Substitutions in a minibinder against nucleoside 2-deoxyribosyltransferase

The target is nucleoside 2-deoxyribosyltransferase.

Target sequence: MKKVYIAGPEVFFPDGADIIKRKGELARKYGFIANSFEAGDFPSEKFAFGMAISKANEDIMRGSDFVLANMTPFRGVSTDVGTAYEIGFMCALGKDAFAYTNDPRFYDVRISDDYYAGKVGPAADGMIRGHSDGWMVEDHTMVDNLMLDGGIIARGGLVARSPDGVTLPWSDLSVFELALKAARAFYDKAS

Starting binder: MDLEPVDARLVDLGRHSENSRIAIVVAGGEALVATLDYDPDADPDDEDDPSYSASVESDDYDYELDLYMPGGEPRVKARARRRR

This is the structural model for those sequences.
Amino acid sequence: MKKVYIAGPEVFFPDGADIIKRKGELARKYGFIANSFEAGDFPSEKFAFGMAISKANEDIMRGSDFVLANMTPFRGVSTDVGTAYEIGFMCALGKDAFAYTNDPRFYDVRISDDYYAGKVGPAADGMIRGHSDGWMVEDHTMVDNLMLDGGIIARGGLVARSPDGVTLPWSDLSVFELALKAARAFYDKAS
Amino acid sequence: MDLEPVDARLVDLGRHSENSRIAIVVAGGEALVATLDYDPDADPDDEDDPSYSASVESDDYDYELDLYMPGGEPRVKARARRRR
Repeated sequence: MKKVYIAGPEVFFPDGADIIKRKGELARKYGFIANSFEAGDFPSEKFAFGMAISKANEDIMRGSDFVLANMTPFRGVSTDVGTAYEIGFMCALGKDAFAYTNDPRFYDVRISDDYYAGKVGPAADGMIRGHSDGWMVEDHTMVDNLMLDGGIIARGGLVARSPDGVTLPWSDLSVFELALKAARAFYDKAS
Repeated sequence: MDLEPVDARLVDLGRHSENSRIAIVVAGGEALVATLDYDPDADPDDEDDPSYSASVESDDYDYELDLYMPGGEPRVKARARRRR
């Protein structure tokens, strides 16, 4: 049975434990073992605690066969930085990767709408740039930064989006389940 | 019942292997997850010759999915029939 590392910012939410439990139950429904953080004796000092959690999560990832990441934008227009690190870590280990997002917009649309309030346009150099700062708006028909989508897709996965184009709340797991179905189909095909 | 064309849209496309793709497709209003097999006899320059295909079953329908990749832009067509 394949072991999945379920990555996402839900640990920071008041209802995060419930969401994480439900994700684990869904992963088991599709025949995966959900690797999860185990409670333990961690240092009480803030820095030492952070170092221990970081090491523990990397050890869990080394013991997992693939990552399934929540790329729904967190505190901005992009994936949670910890989640993005975990995607990169798993990709560097040569492991498979899948993701989902509950915000179905492509990255360029999200940057335009949420960062620039629609105030973007073509510049003399042929690029789309923000009016306020002239920064280029990345557009590769990808959900997020090309390193995340590119890393996932190069390893045979996909970034699942809402099929009807509707933005969904964090607790809605229908798109996460589509990503699980994709992972199940991926591994079933090889046999 | 016979397979009938249904509206279809490619939502997400990934890569399973060199000879297969994994995709999320909306067909007839239903979200499908499929692994599509490469047809080694397909002519990549023939717009009517799909490069990848799959048969997918849902609770109520059988689907036939065809993936076309002319010029590198993927498109999907689907046919469906109600299951007995």

All structures and outcomes here are computed predictions, not experimental measurements.

1. So here's the deal with V11Q/T35Q: it is predicted to bind worse than the template, meaning the best design so far, currently the starting binder. Binder V11, on strand 1, makes a backbone hydrogen bond to target R161 and rests against P163, while binder T35, on strand 3, meets target A185 and K189. With both glutamines, the model cannot place the binder reliably. Longer polar side chains may fit poorly, but neither can be blamed individually.

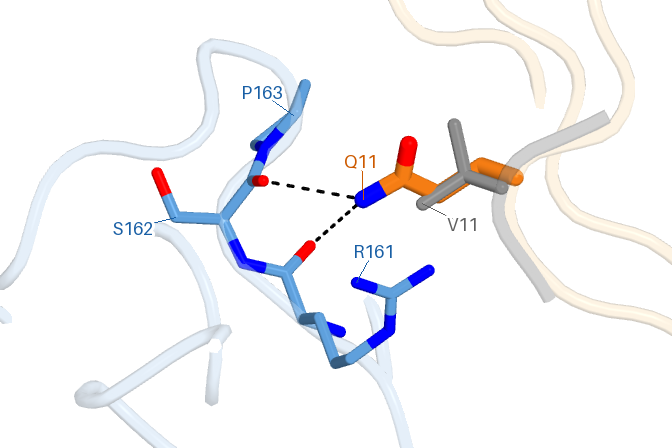
V11Q near target R161, S162 and P163, with the old side chain gray, the new one orange and target residues blue. Here and below, any dashes link polar atoms that lie close in one sampled model; a bond that most other predictions lack is treated as absent in the text.

2. Should the binder carry R9Q, its predicted affinity falls. Binder R9, on strand 1, hydrogen-bonds to the backbone of target P163, and the variant has no dependable binding mode. Glutamine may be too short to keep that bond.

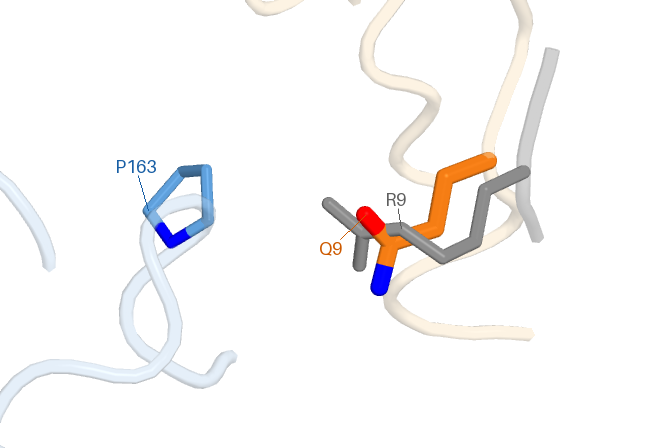
R9Q beside target P163.

3. Within the binder, I22Q/T35L decreases computed affinity. Binder I22, on strand 2, sits in a hydrophobic patch formed by target L158, A182 and F186, and binder T35 lies against target A185 and K189. The variant's placement is uncertain. Burying a polar amide in that patch is a plausible cost, though the leucine could also contribute.

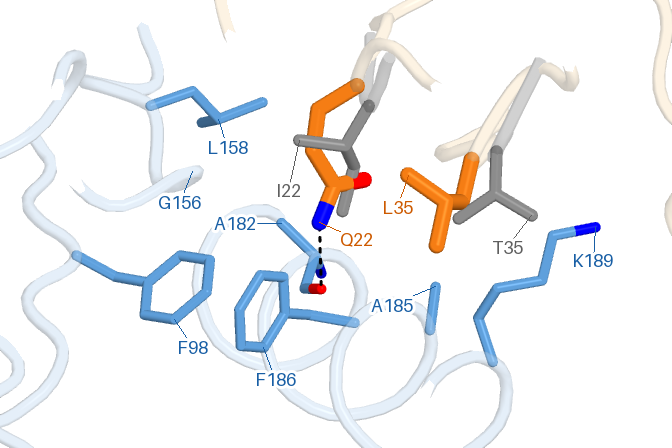
I22Q/T35L with target residues including L158, A182, A185, F186 and K189.

4. If H16Q/I22Y is introduced, binding is expected to weaken. Binder H16, in a loop, leans on target F186 and K189 and hydrogen-bonds to the F186 backbone. No convincing complex emerges for the variant. Glutamine removes the ring at 16, and tyrosine may crowd the patch that I22 fills, but this step cannot separate the two.

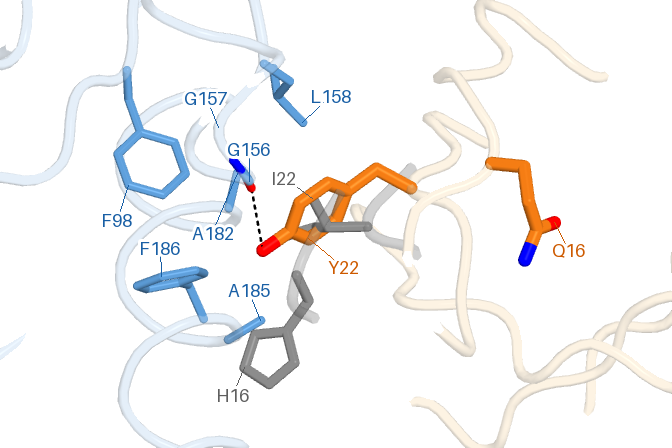
H16Q/I22Y with target residues including G156, L158, A182 and F186.

5. Predicted binding after D12F/L13M: reduced. On strand 1, binder D12 contacts target L158 and A160, and engages R161 through both a salt bridge and a hydrogen bond to its backbone. Binder L13 only grazes target I153 and L158. The variant does not dock convincingly, perhaps because phenylalanine is too bulky, although the methionine's share is unknown.

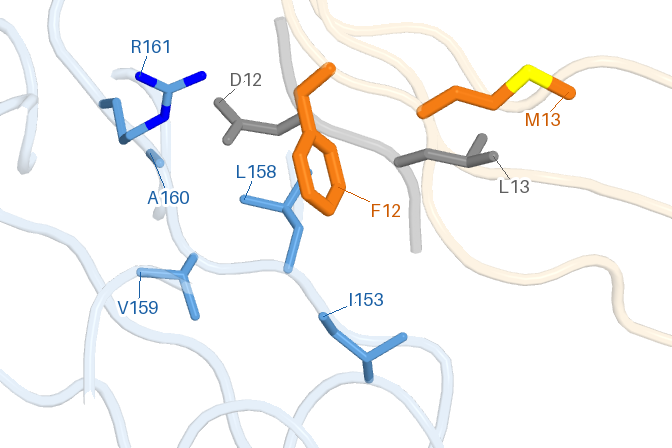
D12F/L13M near target I153 and L158 through R161.

6. The H16Y variant's modelled affinity stays about level with the template, so the substitution is not kept. Tyrosine preserves the contacts with target F186 and K189, adds A190, and hydrogen-bonds to the backbone of A190 instead of F186. It looks like an even trade between two rings.

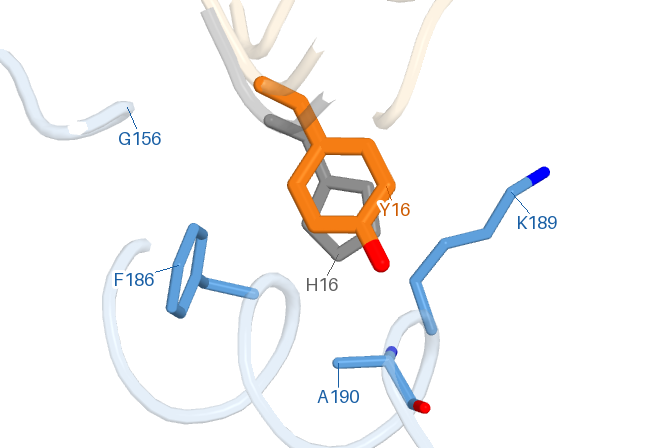
H16Y with target G156, F186, K189 and A190.

7. Here's the deal with A23S: the prediction is weaker binding. Binder A23, on strand 2, only brushes target L158, yet the serine variant cannot be positioned with any certainty. The contacts do not explain this result.

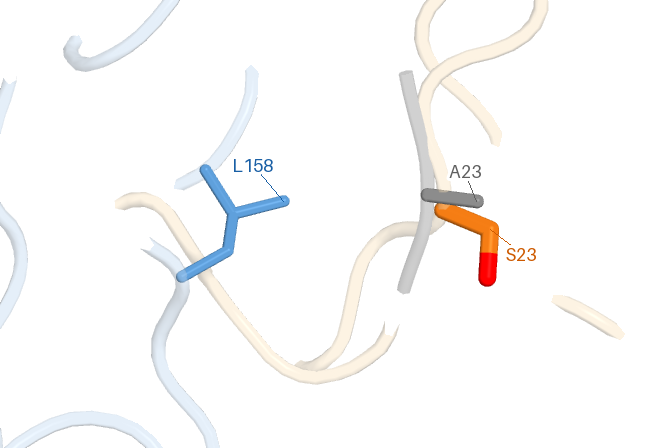
A23S near target L158, with the variant overlaid on the template's pose.

8. Should the binder carry I24T, its affinity is expected to fall. Binder I24, on strand 2, nestles against target L158 and A160, and with threonine the binding geometry becomes doubtful. A smaller, more polar side chain probably covers this nonpolar surface less well.

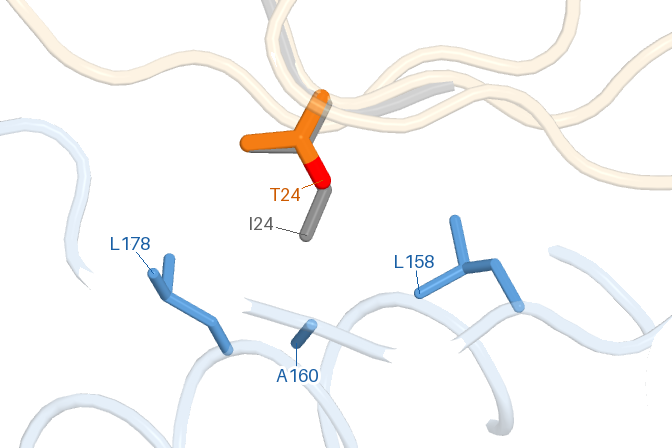
I24T with target L158, A160 and L178.

9. The R9W substitution lowers the binder's predicted affinity. As with glutamine, there is no trustworthy complex to inspect. Two very different replacements both fare worse, which suggests that arginine's long, flexible reach to the backbone of target P163 matters.

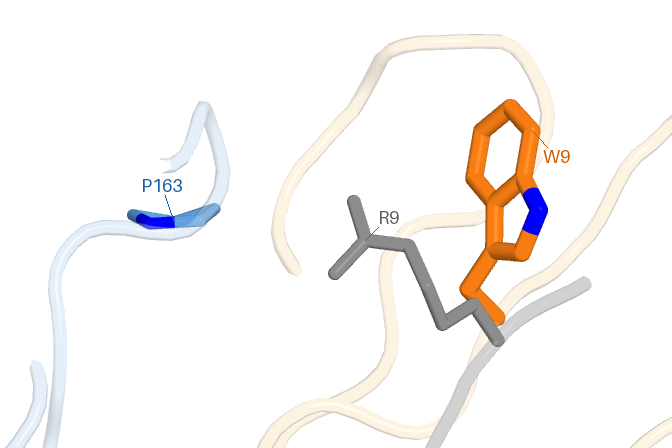
R9W beside target P163.

10. If I22M/D37F goes into the binder, modelled binding weakens. Methionine replaces the branched side chain against target L158, A182 and F186, while phenylalanine removes the strand 3 carboxylate that pairs with target K189. The resulting arrangement is unreliable, and either substitution could be responsible.

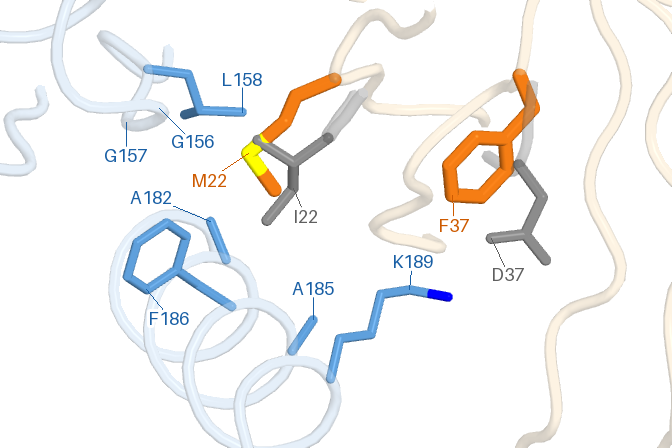
I22M/D37F with target residues including L158, A182, F186 and K189.

11. Computed binding after V11I: reduced. One extra carbon leaves the binder without a well-defined position on the target. Isoleucine could in principle keep valine's backbone hydrogen bond to target R161, so the fit against P163 may be too snug for anything larger. That would also be consistent with step 1.

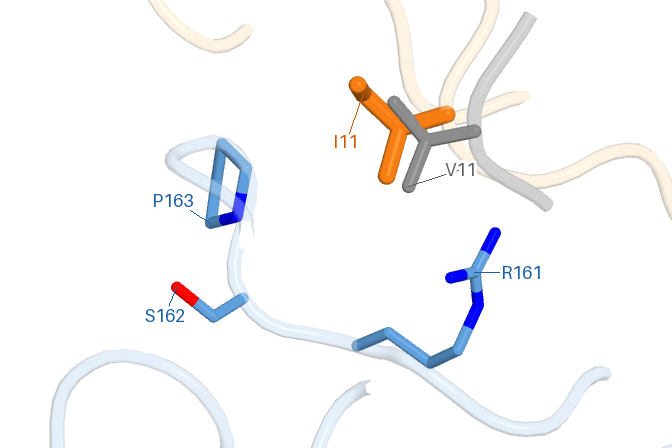
V11I near target R161, S162 and P163.

12. The D12V variant's predicted affinity rises above the template's, and it becomes the new template. Valine keeps the contact with target L158 but gives up A160, along with the salt bridge and hydrogen bond to R161. Binder I22 also loses touch with target L158. These losses do not explain a gain. One possibility is that partly burying aspartate's charge costs more than its polar bonds repay.

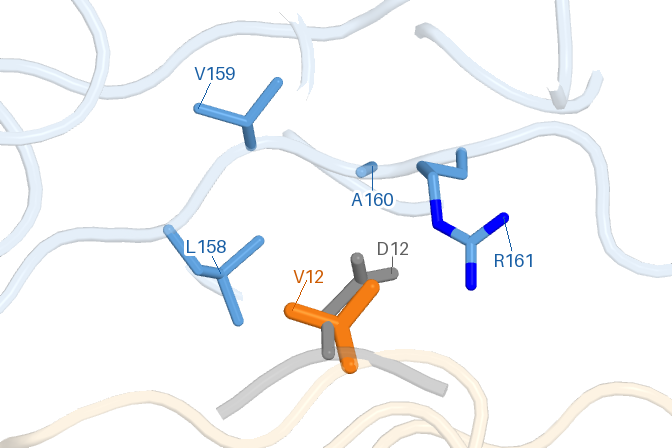
D12V with target L158, V159, A160 and R161.

13. So here's the deal with H16Y on the V12 template: it is predicted to bind about the same, and histidine stays. Both rings lie against target F186 and K189, and tyrosine adds a hydrogen bond to the backbone of A190. As in step 6, that bond brings no evident advantage.

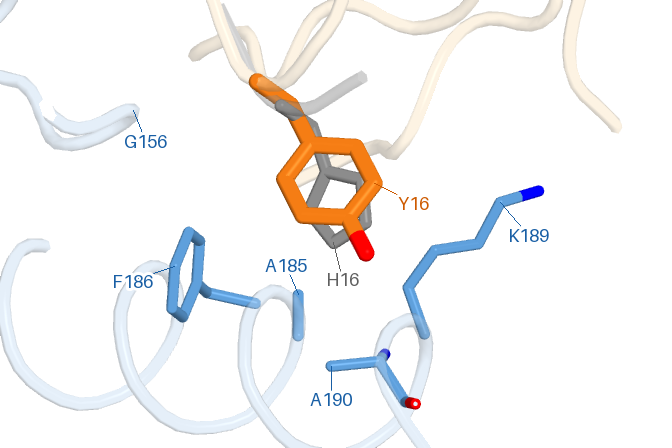
H16Y with target G156, A185, F186, K189 and A190.

14. Should the binder carry V12S, its computed affinity rises sharply, making this the template. Serine still touches target L158 and adds hydrogen bonds to the backbone of V159 and R161. Elsewhere, binder V11 now rests against target R161, binder R15 regains a backbone-to-backbone hydrogen bond with target G156, and binder I22 returns to target L158, though binder I24 loses a contact with target L178. A small, neutral hydroxyl group likely satisfies the target's backbone without burying a charge, letting the neighbors settle closer.

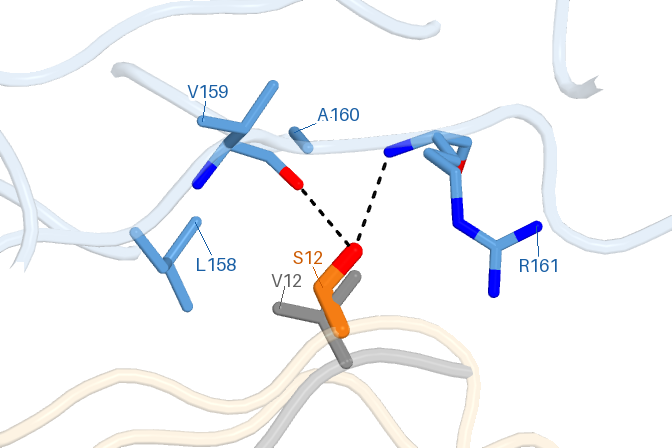
V12S with target L158, V159, A160 and R161.

15. Within the binder, S12R greatly decreases predicted affinity. Serine's bonds to the backbone of target V159 and R161 give way to a poorly defined complex. Arginine is probably too long for this site, and its charge may be unwelcome beside R161. Across the residues tried at 12, small and uncharged fares best.

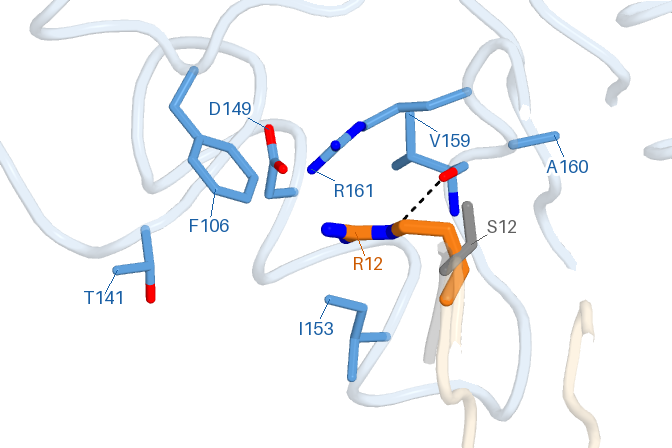
S12R with target residues including D149, I153, V159, A160 and R161.

16. If V33Y is introduced, binding is expected to weaken greatly. Binder V33, on strand 3, sits against K181 and A182 of a target helix, and the tyrosine variant finds no credible fit. The gap between sheet and helix seems too narrow for a large ring.

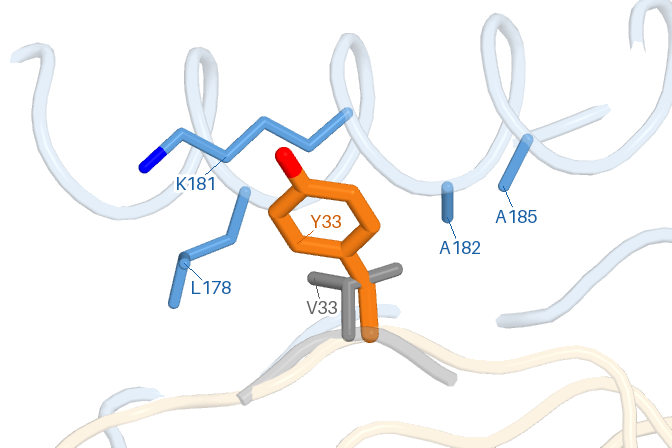
V33Y with target L178, K181, A182 and A185.

17. Predicted binding after V26A/S51V: improved, and both substitutions are kept. Binder V26, on strand 2, presses against target P163, whereas alanine hardly reaches it. Position 51, on strand 4, makes no consistent target contact as either residue. Meanwhile, binder H16 gains a backbone-to-backbone hydrogen bond with target G156, and binder A31 picks up target L178. Alanine may let the sheet sit closer, or valine may stabilize its strand, but neither is tested alone.

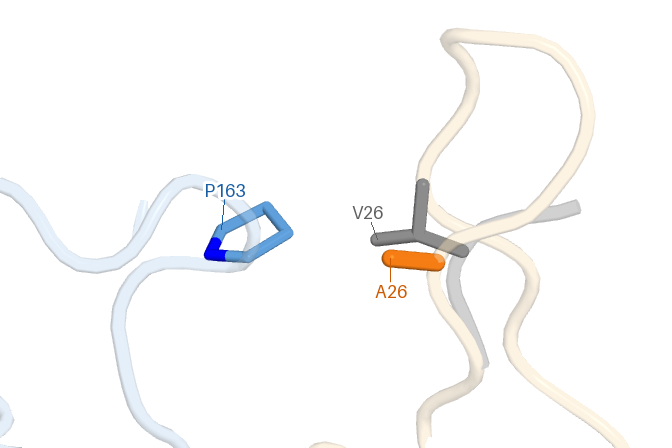
V26A beside target P163.

The best design overall differs from the start by D12S/V26A/S51V. It is predicted to bind far better than the starting binder, and its interface is modelled with confidence.

Final binder: MDLEPVDARLVSLGRHSENSRIAIVAAGGEALVATLDYDPDADPDDEDDPVYSASVESDDYDYELDLYMPGGEPRVKARARRRR

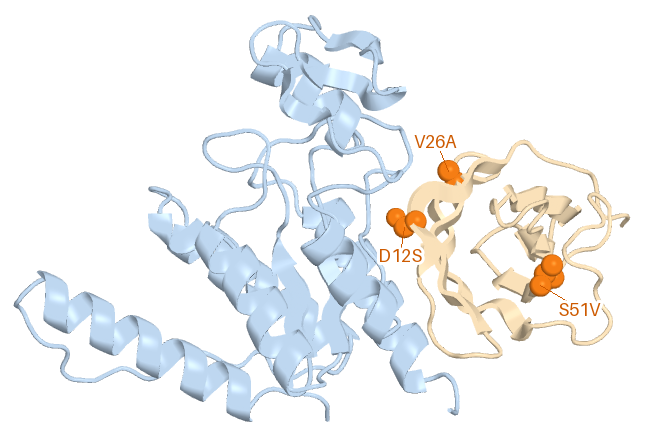
The whole final complex, with the target pale blue, the binder pale orange and the side chains that differ from the start as orange spheres.

So what does this target want? The predictions favor a binder that hydrogen-bonds along the backbone of the target's G156 to P163 stretch, using binder R9, V11, S12, R15 and H16. The clearest preference is at 12, where a small, neutral hydrogen-bonding residue beats both valine and a salt-bridging aspartate. They also favor arginine's reach at 9 and compact valine at 11, while histidine and tyrosine serve about equally at 16.

Across the binder's sheet, the favored design has hydrophobic I22 and I24 over target L158, with small A31 and compact V33 against the helix. It retains T35 and acidic D37 next to target K189, although positions 22, 35 and 37 are only varied alongside other substitutions. Likewise, A26 and V51 are supported only as a pair. The predictions argue against charge or bulk at 12, larger side chains at 11 and 33, and polar replacements at 23 and 24.